Target, isopentenyl-diphosphate Delta-isomerase from Pseudomonas: MEETLILVDENDNETGSAQKLLIHQQGLRHRAFSIFIFDGQGRLLLQQRALGKYHSQGLWTNTCCGHPRLGEQIHTAAQRRLFEEMGLTCPLTKVASLLYREQVSNDLIEHEFDHLFVGTSDTQPVANPEEALAWAWLPLSDIPGRIAAEPDKYTIWFRKIFDTYTLTGLRAWQKIALAAPSTSHLGEPTEFKKIGG

Starting nanobody binder, numbered sequentially along its chain: EVQLLESGGGEVQPGGSLRLSCAASGFTLSDYTMSWYRQAPGKQREWVSVINTEGRTLYAESVKGRFTISRDNAKNTLYLQMSSLRAEDTAVYYCVRLDQGPELPDEEDKYYWGQGTLVTVKP

Backbone model:
Amino acid sequence: MEETLILVDENDNETGSAQKLLIHQQGLRHRAFSIFIFDGQGRLLLQQRALGKYHSQGLWTNTCCGHPRLGEQIHTAAQRRLFEEMGLTCPLTKVASLLYREQVSNDLIEHEFDHLFVGTSDTQPVANPEEALAWAWLPLSDIPGRIAAEPDKYTIWFRKIFDTYTLTGLRAWQKIALAAPSTSHLGEPTEFKKIGG
Amino acid sequence: EVQLLESGGGEVQPGGSLRLSCAASGFTLSDYTMSWYRQAPGKQREWVSVINTEGRTLYAESVKGRFTISRDNAKNTLYLQMSSLRAEDTAVYYCVRLDQGPELPDEEDKYYWGQGTLVTVKP
Repeated sequence: MEETLILVDENDNETGSAQKLLIHQQGLRHRAFSIFIFDGQGRLLLQQRALGKYHSQGLWTNTCCGHPRLGEQIHTAAQRRLFEEMGLTCPLTKVASLLYREQVSNDLIEHEFDHLFVGTSDTQPVANPEEALAWAWLPLSDIPGRIAAEPDKYTIWFRKIFDTYTLTGLRAWQKIALAAPSTSHLGEPTEFKKIGG
Repeated sequence: EVQLLESGGGEVQPGGSLRLSCAASGFTLSDYTMSWYRQAPGKQREWVSVINTEGRTLYAESVKGRFTISRDNAKNTLYLQMSSLRAEDTAVYYCVRLDQGPELPDEEDKYYWGQGTLVTVKP
């Protein structure tokens, strides 16, 4: 079954829906999220995208990206996808929104209203290998130099986020994540696990 | 050298159970992320389940609730307990060592594959 995504205007008002491939072929603006998970030392968890991904295959990027389903709240979608893709469950705090439009392959465009979330985890991911080929914890301060040395190893949006918010901005996000309570109601997977209670 | 030797495949009735084993040699199994994949006739290999170095697990949706991945560190052996088997589970099952992290890889990721063990669920 082909995935259907939520179309939005520049203010994140829902304007419709369309199938994922069409959206990327036509560069239609759609709702998305990006997640940045830090460990207790403040290192950022990166993933390497699996080789079967639609685009940007094998490239390194932030912890997790995805799209809400029709009718799904963005915070719930981010929590769900973090678990599905990286096997992590933790409270997520929204820190920013980013509008961007980038050519990600010859035929595909990412055009997103991107909701940016942060969280912390001291457990190692258990990555779904169909989504993520690998993962690594990197000191935040190392990342700009690595991007500068080898920009083609990193996704366009990951580079854009560092260009837009800079290391100073990402350090502010890190502080927000490390200050958040580990048992906050934002990580309420019990809403869909009501039976095991 | 790294070796992964699967066993425990065979023929079962629908609804039946099997336990697959994967004996690892040449490395300590608990130091690596380990996985099961399968390949049905005429189809591409597909991921089944994964267990990381801390023992945490994920499952493909098609097997969730029916299959359990585990390891026995003393025997250096990975397991897949399969229950409620269906005709769609008929496949060659592969034990796989993944190089997922925690460090950036120096080279491309390397998967180490076993030879596979055949599971046949009678129609």

None of these binders has been made or tested, so all structures and outcomes are computed rather than measured.

Problem. The first round applies L58->T + G101->L + P105->Y to the starting binder. In CDR2, L58 rests against target F83, G87, V126 and N128. In CDR3, G101 grazes target W135 and P105 meets target W60. Is this version a better binder?

Solution. No, it is predicted to be a far poorer one. No reliable pose emerges, so the contacts cannot show which substitution is responsible. The start remains the parent sequence, the best design so far and the one on which the next round builds.

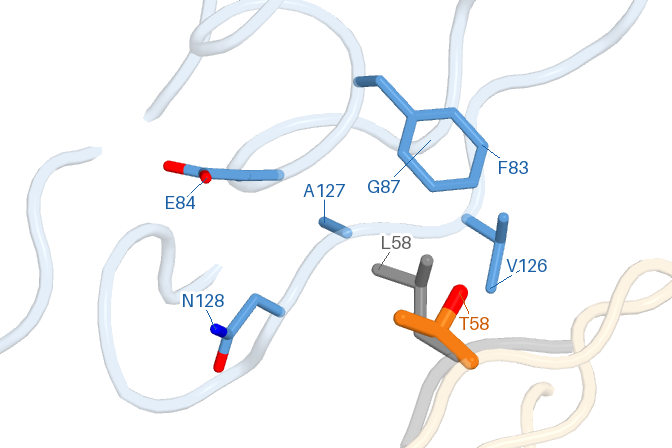
L58->T laid onto the parent's pose, with the old side chain gray, the new one orange and target residues, including F83, G87, V126 and N128, blue. In every panel, a dashed line is a polar contact in that particular model; only those that persist from model to model count as bonds in the text.

Problem. Binder E103, in CDR3, only brushes target W135 and A136. Is E103->R an upgrade or a downgrade?

Solution. A large predicted downgrade, and the parent sequence stays. The variant cannot be placed on the target with confidence. Reversing the charge may disturb this version of CDR3, but such slight contacts do not explain the loss.

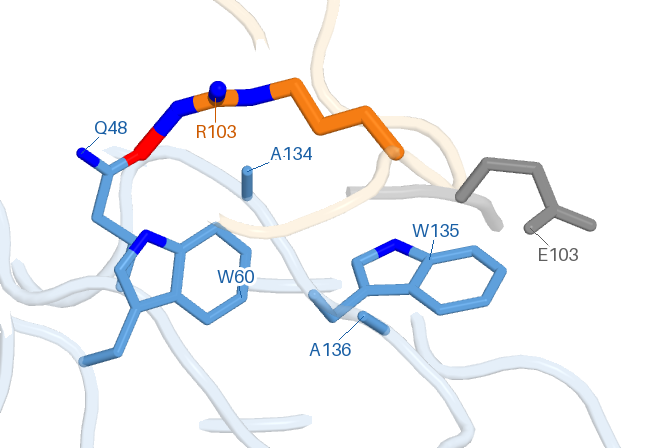
E103->R with target W60, A134, W135 and A136.

Problem. This round combines G101->S + L104->S + D109->P in CDR3. G101 grazes target W135, L104 lies against target W60, A136, L138 and R146, and D109 meets target L133. Should the variant be considered a downgrade?

Solution. No, it is a predicted upgrade and becomes the parent sequence. S101 sits against target W135 and P109 against target L133 and A134, while S104 only skims target R146. Binder P102 shifts from target W135 to W60 and A134, and binder Y37 reaches target P129. The loop may fit the strand around target W135 better, though this round cannot divide the credit.

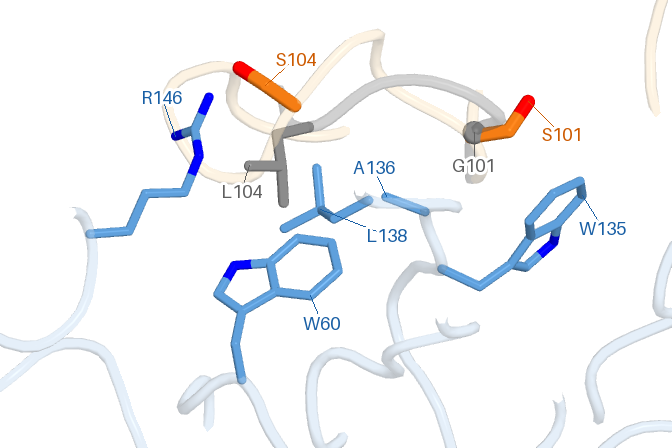
L104->S and G101->S with target W60, W135, A136, L138 and R146.

Problem. Binder R56, in CDR2, hydrogen-bonds to the target backbone at G87 and Q124 and leans on target V126. Would R56->W hurt the binder's grip?

Solution. Yes, it is expected to weaken binding, so R56 stays. W56 touches target T123 and V126, but the arginine's hydrogen bonds vanish, as does the bond from binder E54 to the target Q124 backbone. The rigid ring is probably too bulky to fit closely enough to repay those losses.

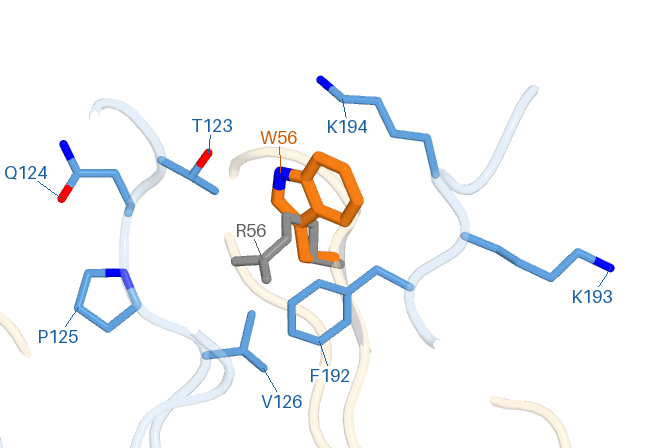
R56->W with target T123, Q124, P125 and V126.

Problem. Consider T53->S + L58->G + P109->D. Binder T53, in CDR2, has no lasting target contact, L58 covers target F83, G87, V126 and N128, and P109 meets target L133 and A134. Does this version bind better than the parent sequence?

Solution. No, it is predicted to bind far more poorly and is set aside. The binder adopts a different pose, with G58 just brushing target A148 and neither S53 nor D109 holding a contact. Losing leucine's hydrophobic packing is a plausible cause, but the other substitutions may contribute.

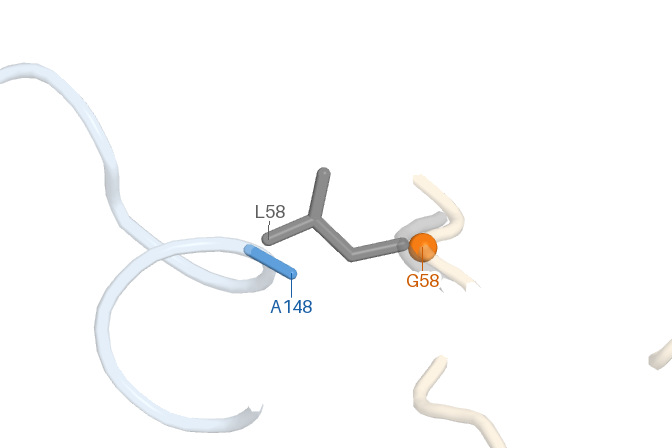
L58->G near target A148, with the old binder laid onto the new pose.

Problem. L58->F alone changes the binder leucine that lies against target F83, G87, V126 and N128. For binding, is this an upgrade or a downgrade?

Solution. A steep computed downgrade, so L58 is kept. The variant finds no dependable pose. Phenylalanine is also hydrophobic, which suggests that shape matters here: a patch that accepts a branched leucine may not accommodate a larger, flat ring.

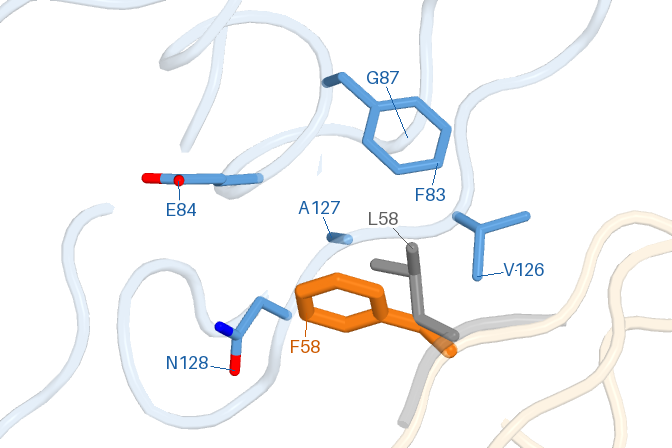
L58->F with target F83, G87, V126 and N128.

Problem. Binder Y111, in CDR3, rests on target L133 and hydrogen-bonds to its backbone. Should Y111->D count as a downgrade?

Solution. No, it is modelled as an upgrade and joins the parent sequence. D111 makes no persistent contact, but binder Q100 now touches target A127 and bonds to its backbone in place of A132's, and binder E54 reaches target T123. Binder Y37 and P109 release target P129 and A134, respectively. The gain seems indirect, with removal of the ring perhaps letting the binder settle differently.

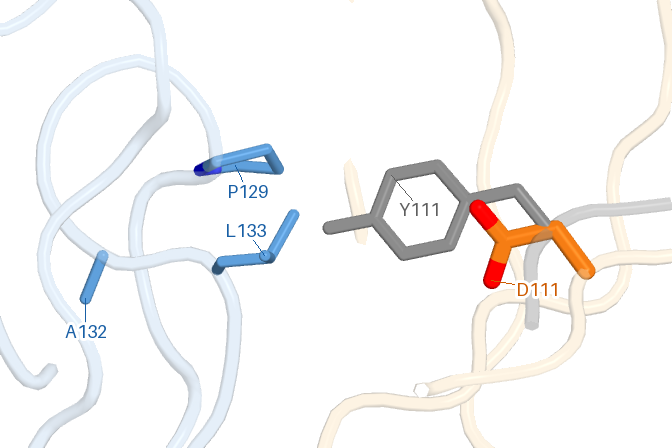
Y111->D with target P129, A132 and L133.

Problem. V50->I + N52->Y + E54->P alters CDR2. V50 and N52 both touch target V126, and N52 hydrogen-bonds to the target P125 backbone. E54 lies along target T123 and Q124, bonding to the latter's backbone. Would these substitutions hurt the grip?

Solution. Yes, predicted binding weakens greatly, and none is kept. I50 moves to target P129, Y52 keeps target V126 but bonds to the A127 backbone, and P54 disengages. Binder R56 loses its bond to target Q124, and binder L58 leaves target F83. Together the changes probably pull CDR2 out of register with the target loop.

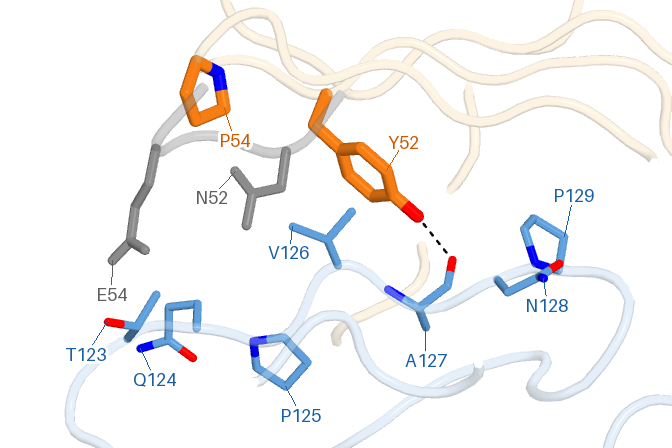
N52->Y and E54->P with the target stretch from T123 to P129.

Problem. Binder S101 sits against target W135, and S101->G restores the starting residue. Is this a better binder than the parent sequence?

Solution. No, it is computed to be much poorer, so serine stays. G101 makes only glancing contact with target W135. Serine likely offers both a small packing surface and a less flexible backbone, which suggests that it contributes to the gain in the third round.

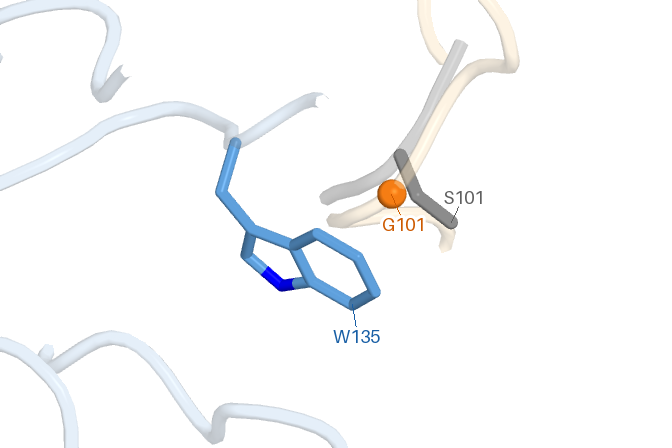
S101->G with target W135.

Problem. Binder P102, in CDR3, contacts target A134. Is P102->L an upgrade or a downgrade?

Solution. A predicted upgrade, and it is carried forward. L102 lies against target W60 and A134 and forms a backbone-to-backbone hydrogen bond with target W135. Unlike proline, leucine has a backbone NH and more freedom to line up with a strand. That pairing, plus its longer hydrophobic reach, probably explains the gain.

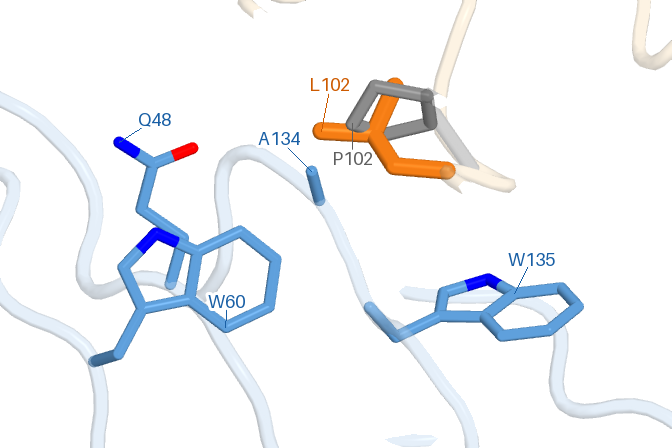
P102->L with target W60, A134 and W135.

Problem. Binder T33, in CDR1, has no sustained contact with the target. Should T33->S be regarded as a downgrade?

Solution. Yes, a large one by prediction, and T33 is retained. No trustworthy pose is found, and the contacts do not explain why. Threonine's extra methyl group might help support the binder's own loops.

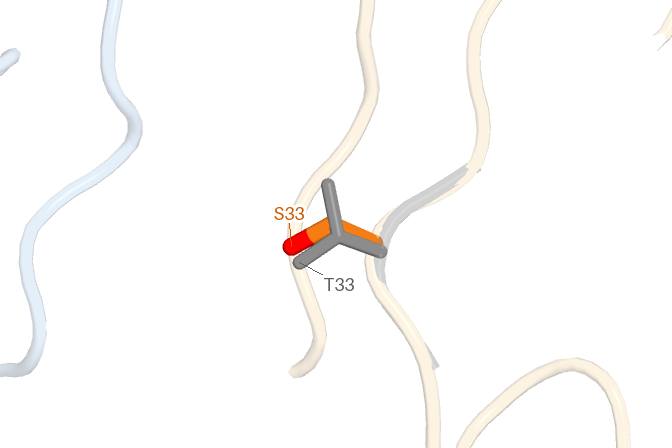
T33->S laid onto the parent's pose, with no target residue near enough to draw.

Problem. This round makes L58->R + L102->I. Binder L58 covers target F83, G87, V126 and N128, while L102 meets target W60 and A134 and pairs with the W135 backbone. Would the grip suffer?

Solution. Yes, binding is expected to be far weaker, and the parent sequence stands. The variant has no convincing pose. A charge on the largely nonpolar patch at target F83 could be costly, and isoleucine's branching near the backbone could upset CDR3, but the effects cannot be separated.

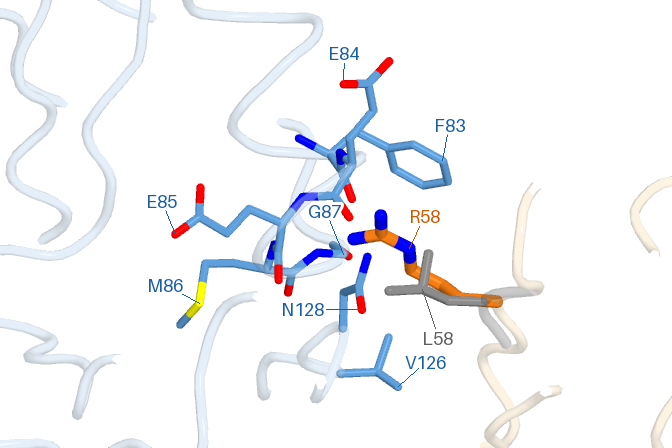
L58->R laid onto the parent's pose, with target F83, E84, G87, V126 and N128.

Problem. Binder N52 hydrogen-bonds to the target P125 backbone and touches target V126. Does N52->W make a better binder?

Solution. No, the prediction is a far poorer one, so N52 stays. W52 still touches target V126 but lacks the hydrogen bond. Binder V50 slides from target V126 to P129, binder W47 leaves target N128, and binder E54 loses its bond to target Q124, although binder Q100 gains one to the target A132 backbone. A large ring apparently displaces CDR2 where a small polar side chain fits.

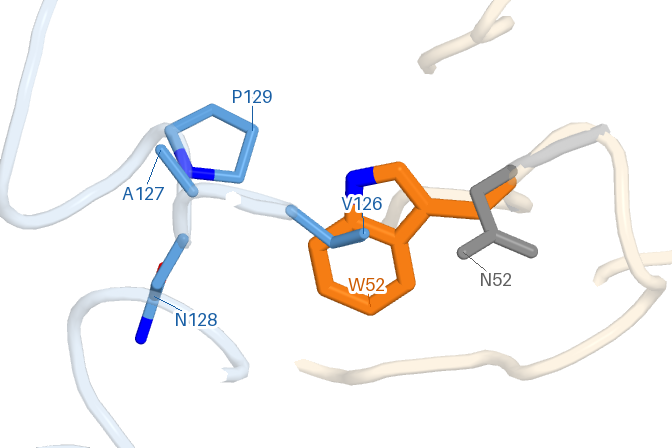
N52->W with target V126 through P129, the old binder laid onto the new pose.

Problem. Binder P105 now rests against target W60, L138 and Y154, and its backbone hydrogen-bonds to target K153. Is P105->Y an upgrade or a downgrade?

Solution. A large modelled downgrade, and proline is kept. Y105 retains those packing partners, adds target R146 and hydrogen-bonds to target Y154, but the bond to target K153 is gone. Proline's compact, rigid ring may hold CDR3 in a shape worth more than the added contacts.

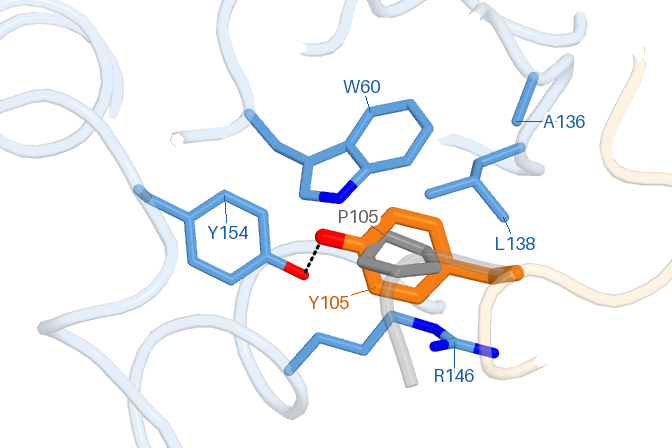
P105->Y with target W60, L138, R146 and Y154.

Problem. Binder R56 bonds to the target backbone at G87 and Q124 and leans on target V126. Should R56->K be considered a downgrade?

Solution. No, it is predicted to be essentially a lateral move, and the parent sequence is unchanged. K56 keeps the backbone bonds and trades packing against target V126 for a hydrogen bond to target T123. One flexible, positively charged donor seems able to stand in for another.

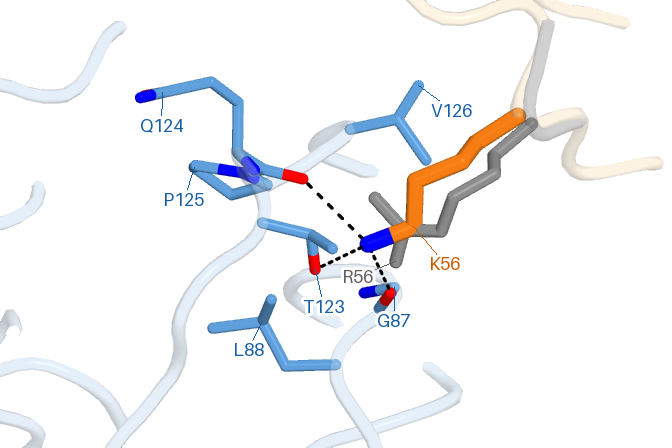
R56->K with target G87, T123, Q124 and V126.

Problem. Take R56->V + E103->R. Binder R56 bonds to the target G87 and Q124 backbones and touches target V126, while E103 skims target A136, W137 and L138. Would this pair hurt the grip?

Solution. No, it is expected to improve it, and both enter the parent sequence. V56 nestles against target F83, G87 and V126, R103 skims the same residues as before, and binder L98 leaves target P129. Compact hydrophobic packing may outweigh arginine's hydrogen bonds, but valine is not tried alone. E103->R by itself fares badly in the second round, so its effect may depend on the surrounding sequence.

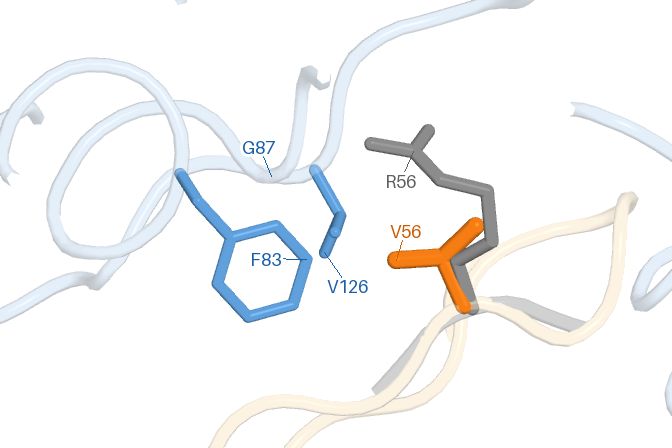
R56->V with target F83, G87 and V126, the old binder laid onto the new pose.

Problem. Binder V50 sits against target V126. Is the V50->F version a better binder than the parent sequence?

Solution. No, it is predicted to be far poorer and is dropped. F50 reaches target P129 as well as V126, but binder N52 loses its bonds to the target Q124 and P125 backbones, and binder E54 leaves target T123. The ring probably wedges CDR2 away from the target loop.

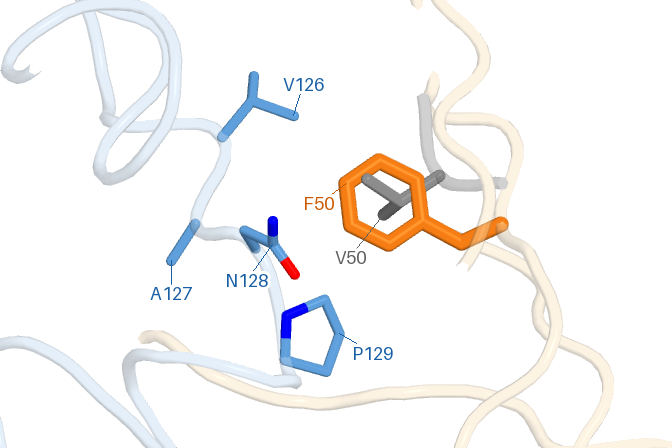
V50->F with target V126, A127, N128 and P129.

The best design overall carries R56->V + G101->S + P102->L + E103->R + L104->S + D109->P + Y111->D. It is predicted to bind far better than the start, with a confidently modelled interface.

Its sequence: EVQLLESGGGEVQPGGSLRLSCAASGFTLSDYTMSWYRQAPGKQREWVSVINTEGVTLYAESVKGRFTISRDNAKNTLYLQMSSLRAEDTAVYYCVRLDQSLRSPDEEPKDYWGQGTLVTVKP

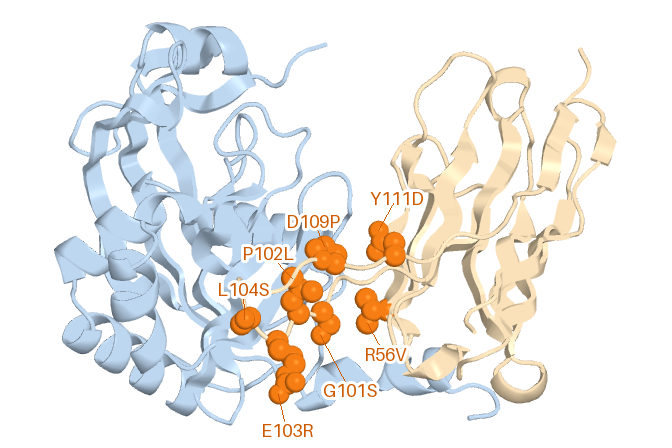
The whole final complex, with the target pale blue, the binder pale orange and side chains that differ from the start as orange spheres.

Along the target loop from T123 to E130 and the neighbouring F83 and G87, the predictions favor a close fit by modestly sized CDR2 side chains, supported by framework W47. Binder V50 and L58 supply aliphatic packing, while N52 and E54 hydrogen-bond to the target backbone. Binder position 56 accepts arginine or lysine, and the best design has valine there, introduced together with R103. Avoid aromatic rings at binder positions 50, 52, 56 and 58.

At the target strand around W135 and nearby W60, the predictions favor a CDR3 with polar Q100 and hydrophobic L102 pairing with the target backbone, small S101 between them, and rigid P105 against target W60 and L138. Acidic binder D106 forms salt bridges with target R146 and K153, though it lies near the like-charged target E150 and is never varied. Avoid glycine at binder position 101 and tyrosine at 105. Even positions left without direct contact matter: the predictions prefer aspartate to tyrosine at binder position 111, and threonine to serine at 33.